Fitting a small binder to ribosomal protein L17

How does a binder grip a surface crowded with positive charge? The site on our target, 50S ribosomal protein L17 from a candidate-phyla bacterium, is mostly helical, with lysines and arginines surrounding leucines and valines. Those long, basic side chains offer both charged tips and greasy stems, so a binder has to balance salt bridges against hydrophobic packing.

Target sequence: MRHRRKGSRLNRKSNQLKALLRNLVTSLVLNDSIITTEAKVKTLIPVFDRLVLKGRKQEKREAIRDVKKVLFGEVAQRKFIEEIVPALEGRTSGFTTRTKIGFRDGDNAPIYKISILTEGVFSNQNPEVKSEKSEKIEA

Starting binder, 64 residues: PSEAELRRELTFLGIDVMFGFMDEDEYWDKYYEIKEKYKDMFPKPDEIYRIHMKILEEMEKDAQ

A model of the two together, with the target as the first chain:
Amino acid sequence: MRHRRKGSRLNRKSNQLKALLRNLVTSLVLNDSIITTEAKVKTLIPVFDRLVLKGRKQEKREAIRDVKKVLFGEVAQRKFIEEIVPALEGRTSGFTTRTKIGFRDGDNAPIYKISILTEGVFSNQNPEVKSEKSEKIEA
Amino acid sequence: PSEAELRRELTFLGIDVMFGFMDEDEYWDKYYEIKEKYKDMFPKPDEIYRIHMKILEEMEKDAQ
Repeated sequence: MRHRRKGSRLNRKSNQLKALLRNLVTSLVLNDSIITTEAKVKTLIPVFDRLVLKGRKQEKREAIRDVKKVLFGEVAQRKFIEEIVPALEGRTSGFTTRTKIGFRDGDNAPIYKISILTEGVFSNQNPEVKSEKSEKIEA
Repeated sequence: PSEAELRRELTFLGIDVMFGFMDEDEYWDKYYEIKEKYKDMFPKPDEIYRIHMKILEEMEKDAQ
């Protein structure tokens, strides 16, 4: 044992923090959206993005193997592989959206709702008739 | 080939190690692949370590 480095201590802490992150990602998958702090949202986005890429580029059997490393439970794993990944296949920008809700009273942390964009492919941002609605509202 | 893409690839590399998508040998293979792809843009080792650890540090800020 030449050195008991911060790496060893970091690994134990990293396991606890990793499990917390896995719970958050699992909750996002199961519920399609979650409400949490900005710090957690910032960590969720890249982890979820990477997981989508893992689920998208591999055969289903390989994708399940990878997804099991992050998502807890077969329900979340199946939903992700069979429903969420296919629903996101047409997306060219981001797989999630986030909306600031406010601040948590206890610690003043910024609170966001982060949602998976499983429906926006066909319905969002496409009303072509809104030009008639741009009439003046001047007083 | 932008700094944003480089940072994204390095973030994914950290995630891959964090969740066990790759072992240490695969990490160094990918590390040098990214380094070769981005050449002069590739950051110093201290900055790479910070990028890898950023997710854990953000989770730690909330104590949960």

The structures and binding outcomes here are all predictions, with no affinity measurements behind them. The binder meets the target through its first helix, the following loop and its third helix. Each mutant is made from, and compared with, the best design so far, called the template. Mutations always refer to the binder.

What happens with D16E+F21M? This mutant is predicted to bind worse. On the first helix, glutamate keeps the aspartate's salt bridge to target R50 and adds one to K54. In the loop, however, phenylalanine lay against target K54, D66, K69 and V70, and methionine reaches only K54 and D66. The lost packing may outweigh the new bridge, though either mutation could be responsible.

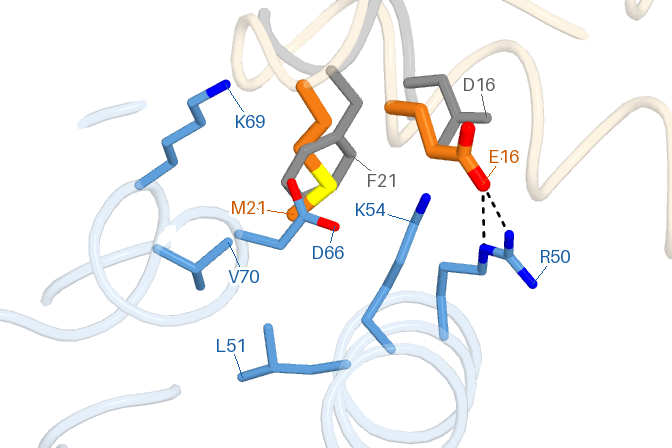
F21M and D16E near target R50, K54, D66, K69 and V70, with old side chains gray, new ones orange and target residues blue. These views use one predicted model apiece and draw its polar contacts as dashes; a bond that most other predictions lack is treated as absent in the text.

How does F19Y+L56H fare? The pair is predicted to be harmful, and the complex cannot be modelled with confidence. Binder F19, on the first helix, sits among target K18, L21, R22, V47 and V70, while L56, on the third, touches target S14 and L17. Both replacements bring polar groups to largely greasy contacts, a plausible cost.

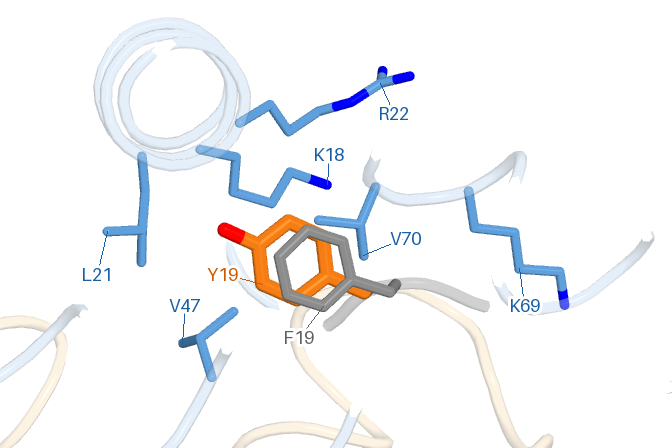
F19Y beside target K18, L21, R22, V47 and V70.

What does I15N do? It is predicted to be very harmful, leaving no reliable binding arrangement. The isoleucine, on the first helix, rests against target P46, V47 and R50. Asparagine is similar in size, but its amide needs hydrogen-bond partners that proline and valine side chains cannot supply. This lone change suggests that the position needs hydrophobic character.

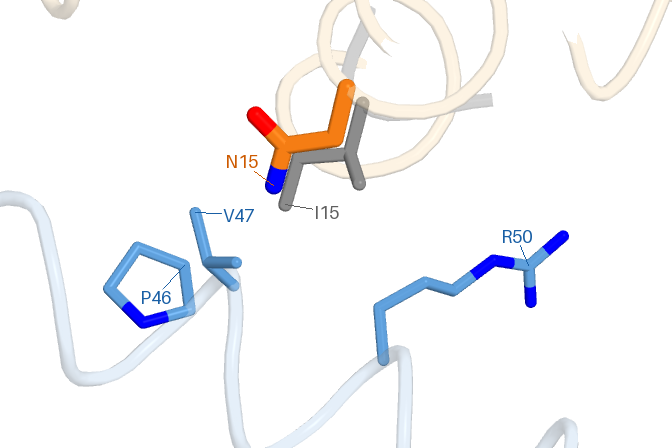
I15N next to target P46, V47 and R50.

And F19R+F21L+E60G? Predicted binding is far worse, with the binder's placement uncertain. Arginine puts a positive charge where F19 lay beside target K18 and R22, leucine shrinks the loop contact, and glycine removes a third-helix salt bridge to target K13. Charge repulsion is a reasonable suspect, but the effects cannot be separated.

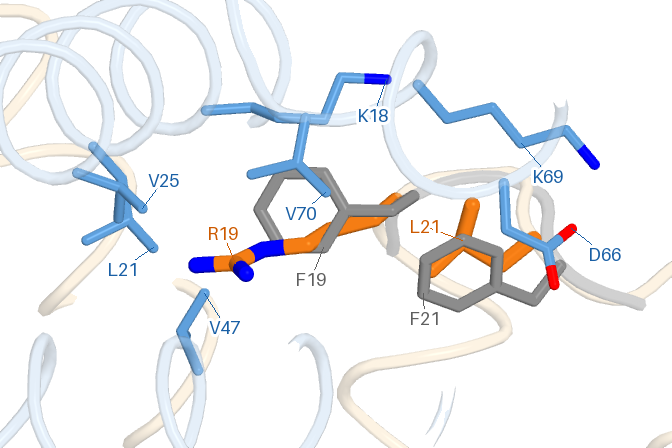
F19R and F21L, overlaid on the template's pose, with target K18, L21, V47, D66, K69 and V70.

What comes of R8Y+F19Y+E58A? The combination is predicted to be very harmful and yields no dependable complex. In the template, R8 on the first helix only grazes target L53, and E58 on the third leans on target T43. Alanine shortens the latter side chain, while tyrosine again adds a hydroxyl at the well-surrounded position 19. Any of the three may contribute.

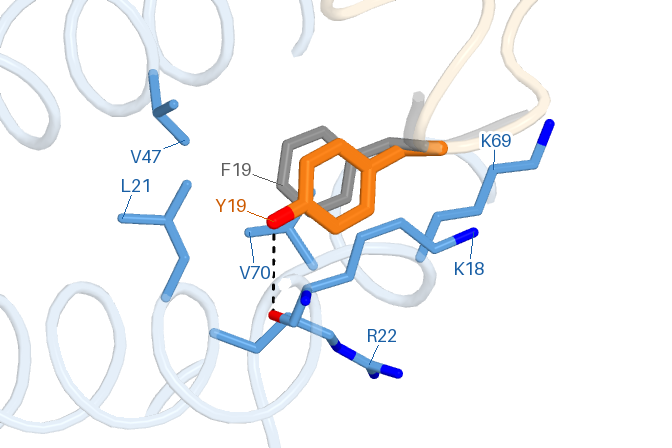
F19Y among target K18, L21, R22, V47 and V70.

How about F21L alone? It is predicted to be helpful, and becomes the template. Leucine keeps the loop against target K54, D66 and K69 but gives up V70, and at the far end of the interface binder D62 gains a salt bridge to target R104. Perhaps a less bulky side chain lets the binder settle differently. The aromatic ring appears dispensable here, which also points suspicion for the earlier triple mutant toward F19R or E60G.

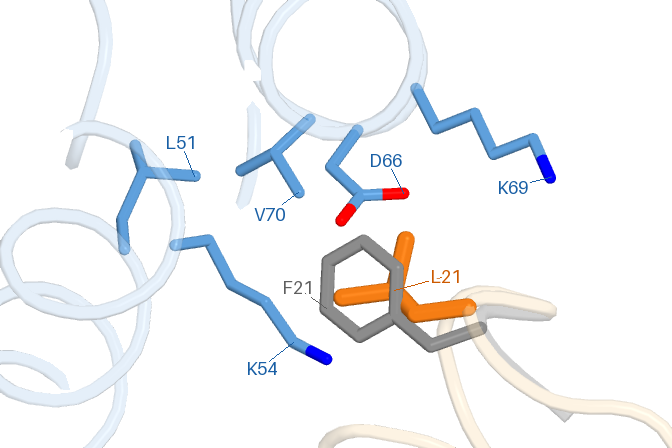
F21L with target K54, D66, K69 and V70.

What is the effect of M18Y+L21M+I55F? This mutant is predicted to bind better, and all three mutations carry forward. At the end of the first helix, tyrosine keeps methionine's packing and backbone hydrogen bond with target K18, and adds a hydrogen bond to that residue's backbone. Methionine in the loop recovers target V70. On the third helix, isoleucine touched target T43; phenylalanine also reaches V47, and its backbone hydrogen-bonds to T43. Nearby, binder E58 moves from target T43 to A39. Each mutation adds something, so none can claim the gain alone.

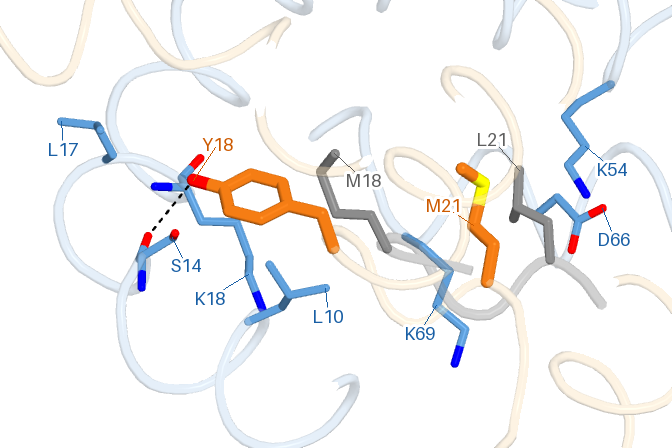
L21M and M18Y with target S14, L17, K18, K54, D66 and K69.

Where does E5D+Y18K lead? It is predicted to bind far worse. Binder position 5 has no lasting target contact with either acid. The new lysine hydrogen-bonds to target S14 and N15, but loses tyrosine's extra bond to the backbone of target K18 and brings a like charge beside that residue. Binder M21 also lets go of target K69. Position 18 looks the likelier cause.

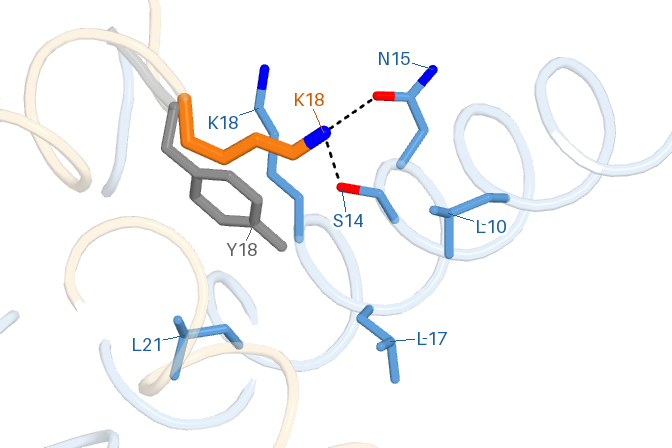
Y18K near target S14, N15, L17 and K18.

What about I15L? The swap is predicted to be harmful, though less so than asparagine was on the earlier template. Leucine touches the same target P46, V47 and R50, while binder F55 loses its packing against target T43. The local contacts explain little, but isoleucine's branching may fit better. Being hydrophobic seems to be only part of the requirement.

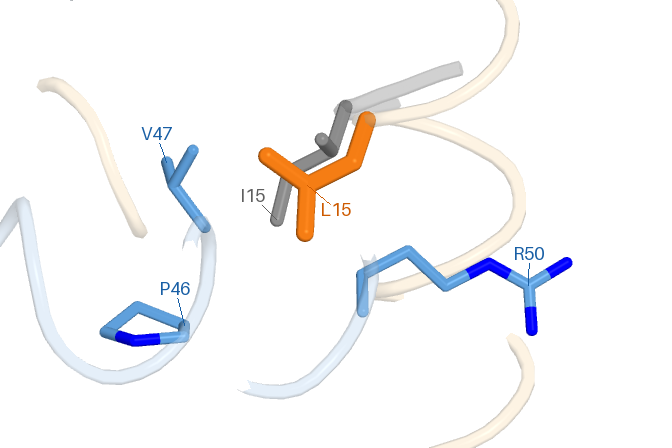
I15L beside target P46, V47 and R50.

How does Y18M+M21L turn out? Predicted binding is far worse. Methionine at 18 lies against target S14, K18 and L21 but makes neither of tyrosine's hydrogen bonds, and leucine in the loop loses target V70. Both residues served in an earlier template, so this suggests that Y18, M21 or both matter now that F55 is present.

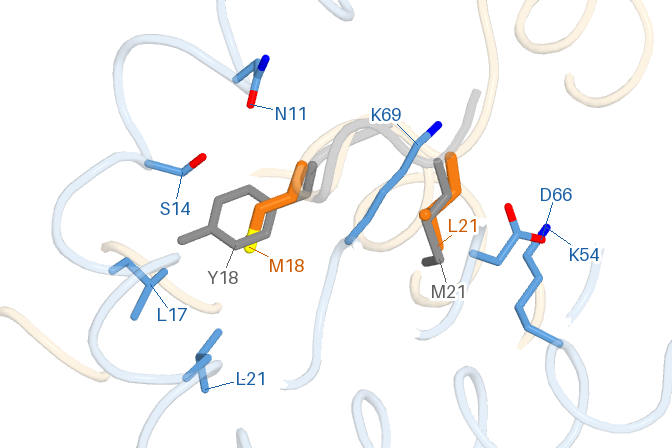
Y18M and M21L with target S14, L17, L21, K54, D66 and K69.

What does Y18F+F19Y+M59Q bring? The trio is predicted to be very harmful. Removing the hydroxyl at 18 costs the extra hydrogen bond to the target K18 backbone, and adding one at 19 costs contact with target L21. On the third helix, M59 nestled against target L17, L20, L21, K40 and T43. Glutamine hydrogen-bonds to T43 and the A39 backbone but abandons L20 and L21. Those polar bonds may be poor payment for leaving leucines uncovered.

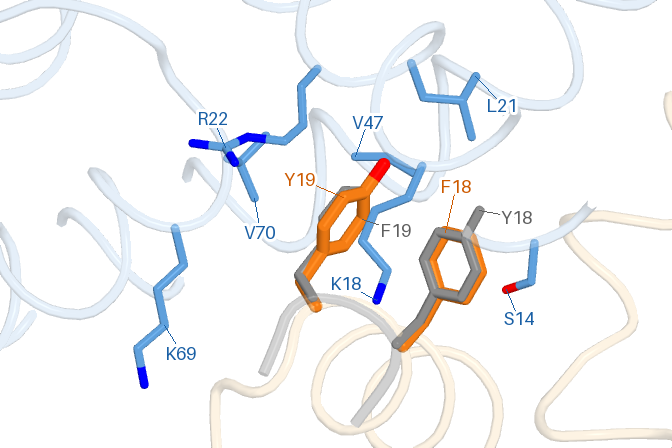
F19Y and Y18F near target K18, L21, R22, V47 and V70.

What follows from D16E+E60D? This mutant is predicted to bind far worse, although every charge is preserved. In this template D16 already bridges to target R50 and K54, and glutamate does likewise. E60 only brushed target K13 and L17, whereas aspartate forms a salt bridge with K13. Meanwhile binder M21 loses packing with target K54, and F55 with T43. Disturbed packing may contribute, but the contacts hardly account for so large a drop.

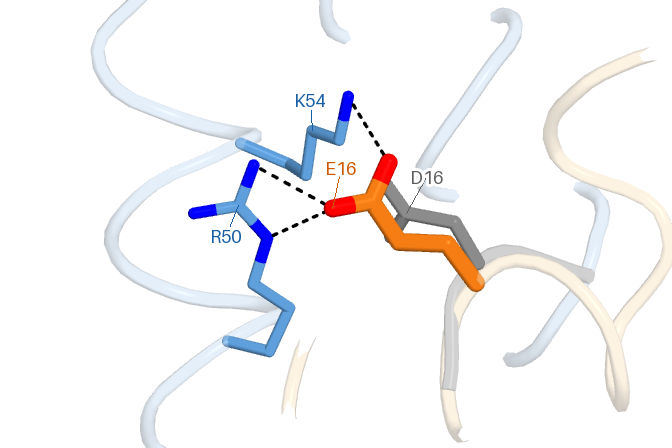
D16E with target R50 and K54.

What does Y18K do by itself? It is predicted to be very harmful, enough to explain the earlier result without E5D. Lysine hydrogen-bonds to target S14 and keeps its own backbone bond to target K18, but tyrosine's additional bond is gone, and binder E58 leaves target A39. The likely reading is that a flexible, positive side chain is a poor substitute for a hydrogen-bonding ring beside a target lysine.

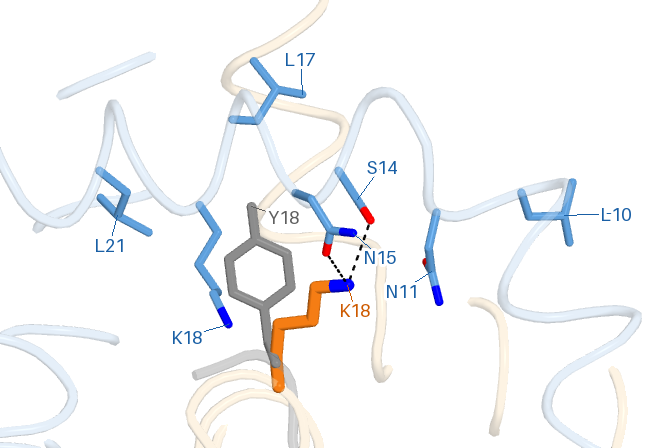
Y18K alongside target S14, N15, L17 and K18.

How does F19Y+M21L+W28I compare? It is predicted to bind worse. Tyrosine at 19 again misses target L21, and the loop leucine holds K54 and K69 but loses D66 and V70. Position 28, on the second helix, stays clear of the target either way, though replacing tryptophan could affect the binder's fold. Every mutant containing F19Y has scored below its template, but always with other mutations, so the case against it is circumstantial.

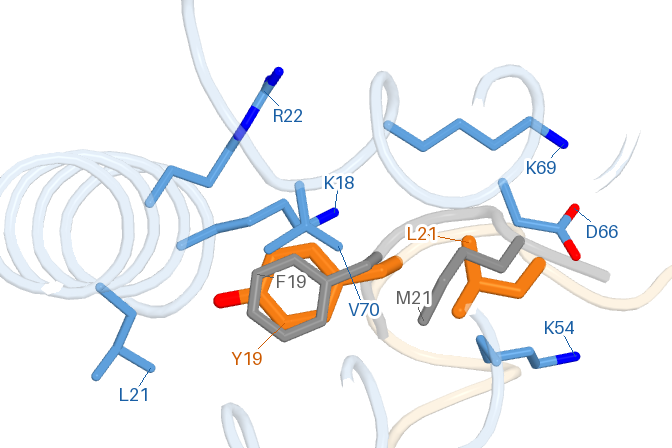
F19Y and M21L with target K18, L21, R22, K54, D66, K69 and V70.

And R8Q+M53Q+L56P? These are predicted to be very harmful, and the binder shifts on the target. Glutamine at 8 drops arginine's hydrogen bond to the target T92 backbone. Binder positions 53 and 56 have little target contact before or after, but proline lacks the backbone NH that a helix needs. Distortion of the third helix could explain why binder F55 loses its hydrogen bond to target T43 and E58 leaves A39.

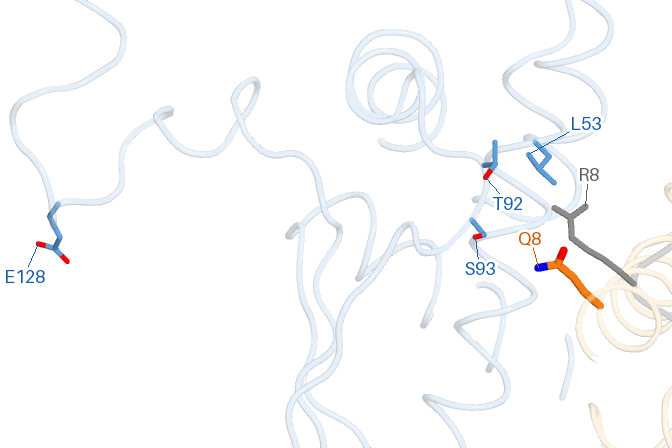
R8Q near target L53, T92 and S93.

What happens with F12A+H52T+M53Q? Predicted binding is far worse, and no convincing complex emerges. F12, on the first helix, covered target D49, R50 and L53, a span that alanine's methyl cannot match. Binder H52 and M53 have no persistent target contacts, so the missing ring is the natural suspect, though the other changes could unsettle the third helix.

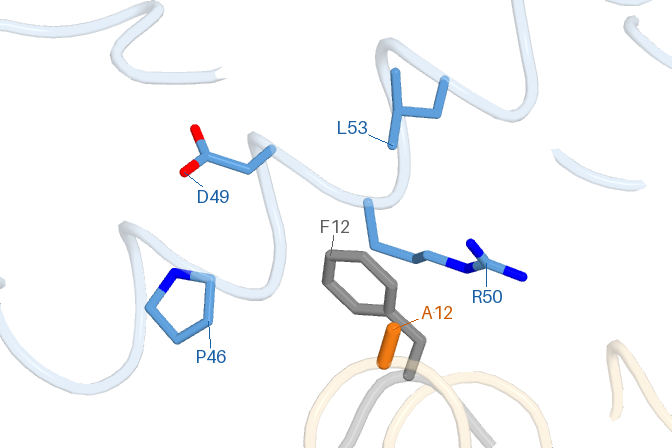
F12A beside target P46, D49, R50 and L53.

How does R8L+D16S+E58L do? It is predicted to be very harmful, with the binding geometry left in doubt. Leucine cannot make arginine's hydrogen bond to target T92, serine cannot form salt bridges with target R50 and K54, and the other leucine replaces the acid beside target A39. Losing two negative charges against such a basic surface plausibly hurts, although no single mutation is isolated.

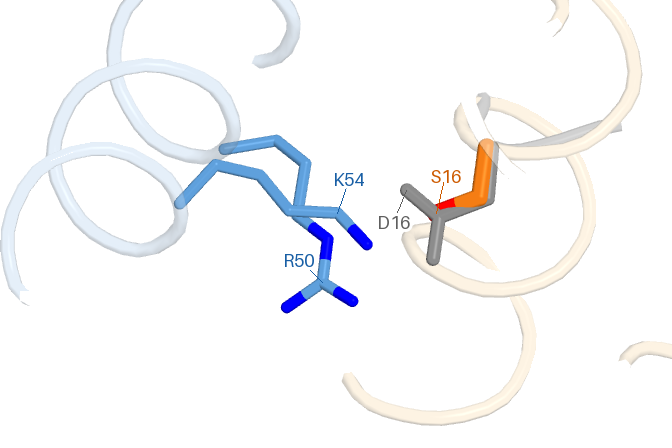
D16S, overlaid on the template's pose, with target R50 and K54.

What is the result of F12Y+D62E? The pair is predicted to bind far better, and becomes the template. Tyrosine keeps a ring against target R50 and L53 while releasing D49. At the end of the third helix, aspartate touched target A39 and bridged to K40, but sat near the like-charged target D107. The longer glutamate keeps those favorable contacts, adds packing and a hydrogen bond with T37, and no longer shows that close approach. This may explain the gain, though F12Y could share the credit. Binder R8 loses its bond to target T92, so that bond appears dispensable.

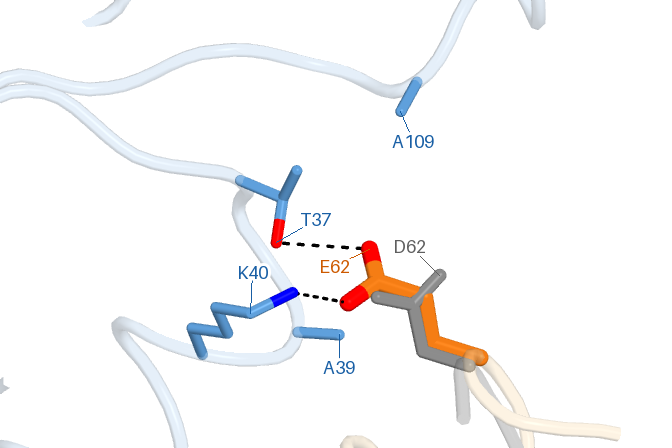
D62E with target T37, A39 and K40.

That mutant is the best design overall. It differs from the start by F12Y+M18Y+F21M+I55F+D62E, has a confidently modelled interface, and is predicted to bind far better than the starting binder.

Final binder: PSEAELRRELTYLGIDVYFGMMDEDEYWDKYYEIKEKYKDMFPKPDEIYRIHMKFLEEMEKEAQ

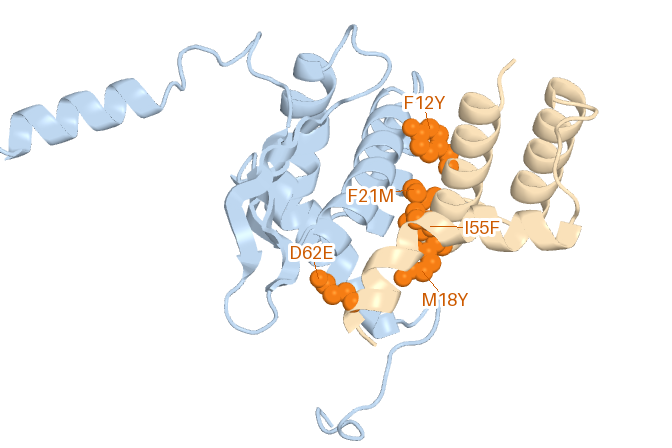
The whole final complex, with the target pale blue, the binder pale orange and side chains that differ from the start as orange spheres.

For this target, the predictions favor a hydrophobic center with well-placed acids around it. The clearest preferences are isoleucine at binder position 15, against target P46 and V47, and tyrosine over lysine at 18, beside target K18. At loop position 21, leucine outdoes phenylalanine, and methionine belongs to the best combination. Evidence from combined mutations supports a ring at 12 over target R50 and L53, phenylalanines at 19 and 55 around target V47, and methionine at 59 against target L17 and L20. It also supports aspartate at 16, facing target R50 and K54, and glutamate at 62, reaching target T37 and K40.

The predictions discourage polar side chains at 15 and probably at 19 and 59, positive charge beside target K18, and probably proline in the third helix or removal of the interface acids. Extra hydrogen bonds and salt bridges are no guarantee: several mutants gain them and are still predicted to bind worse.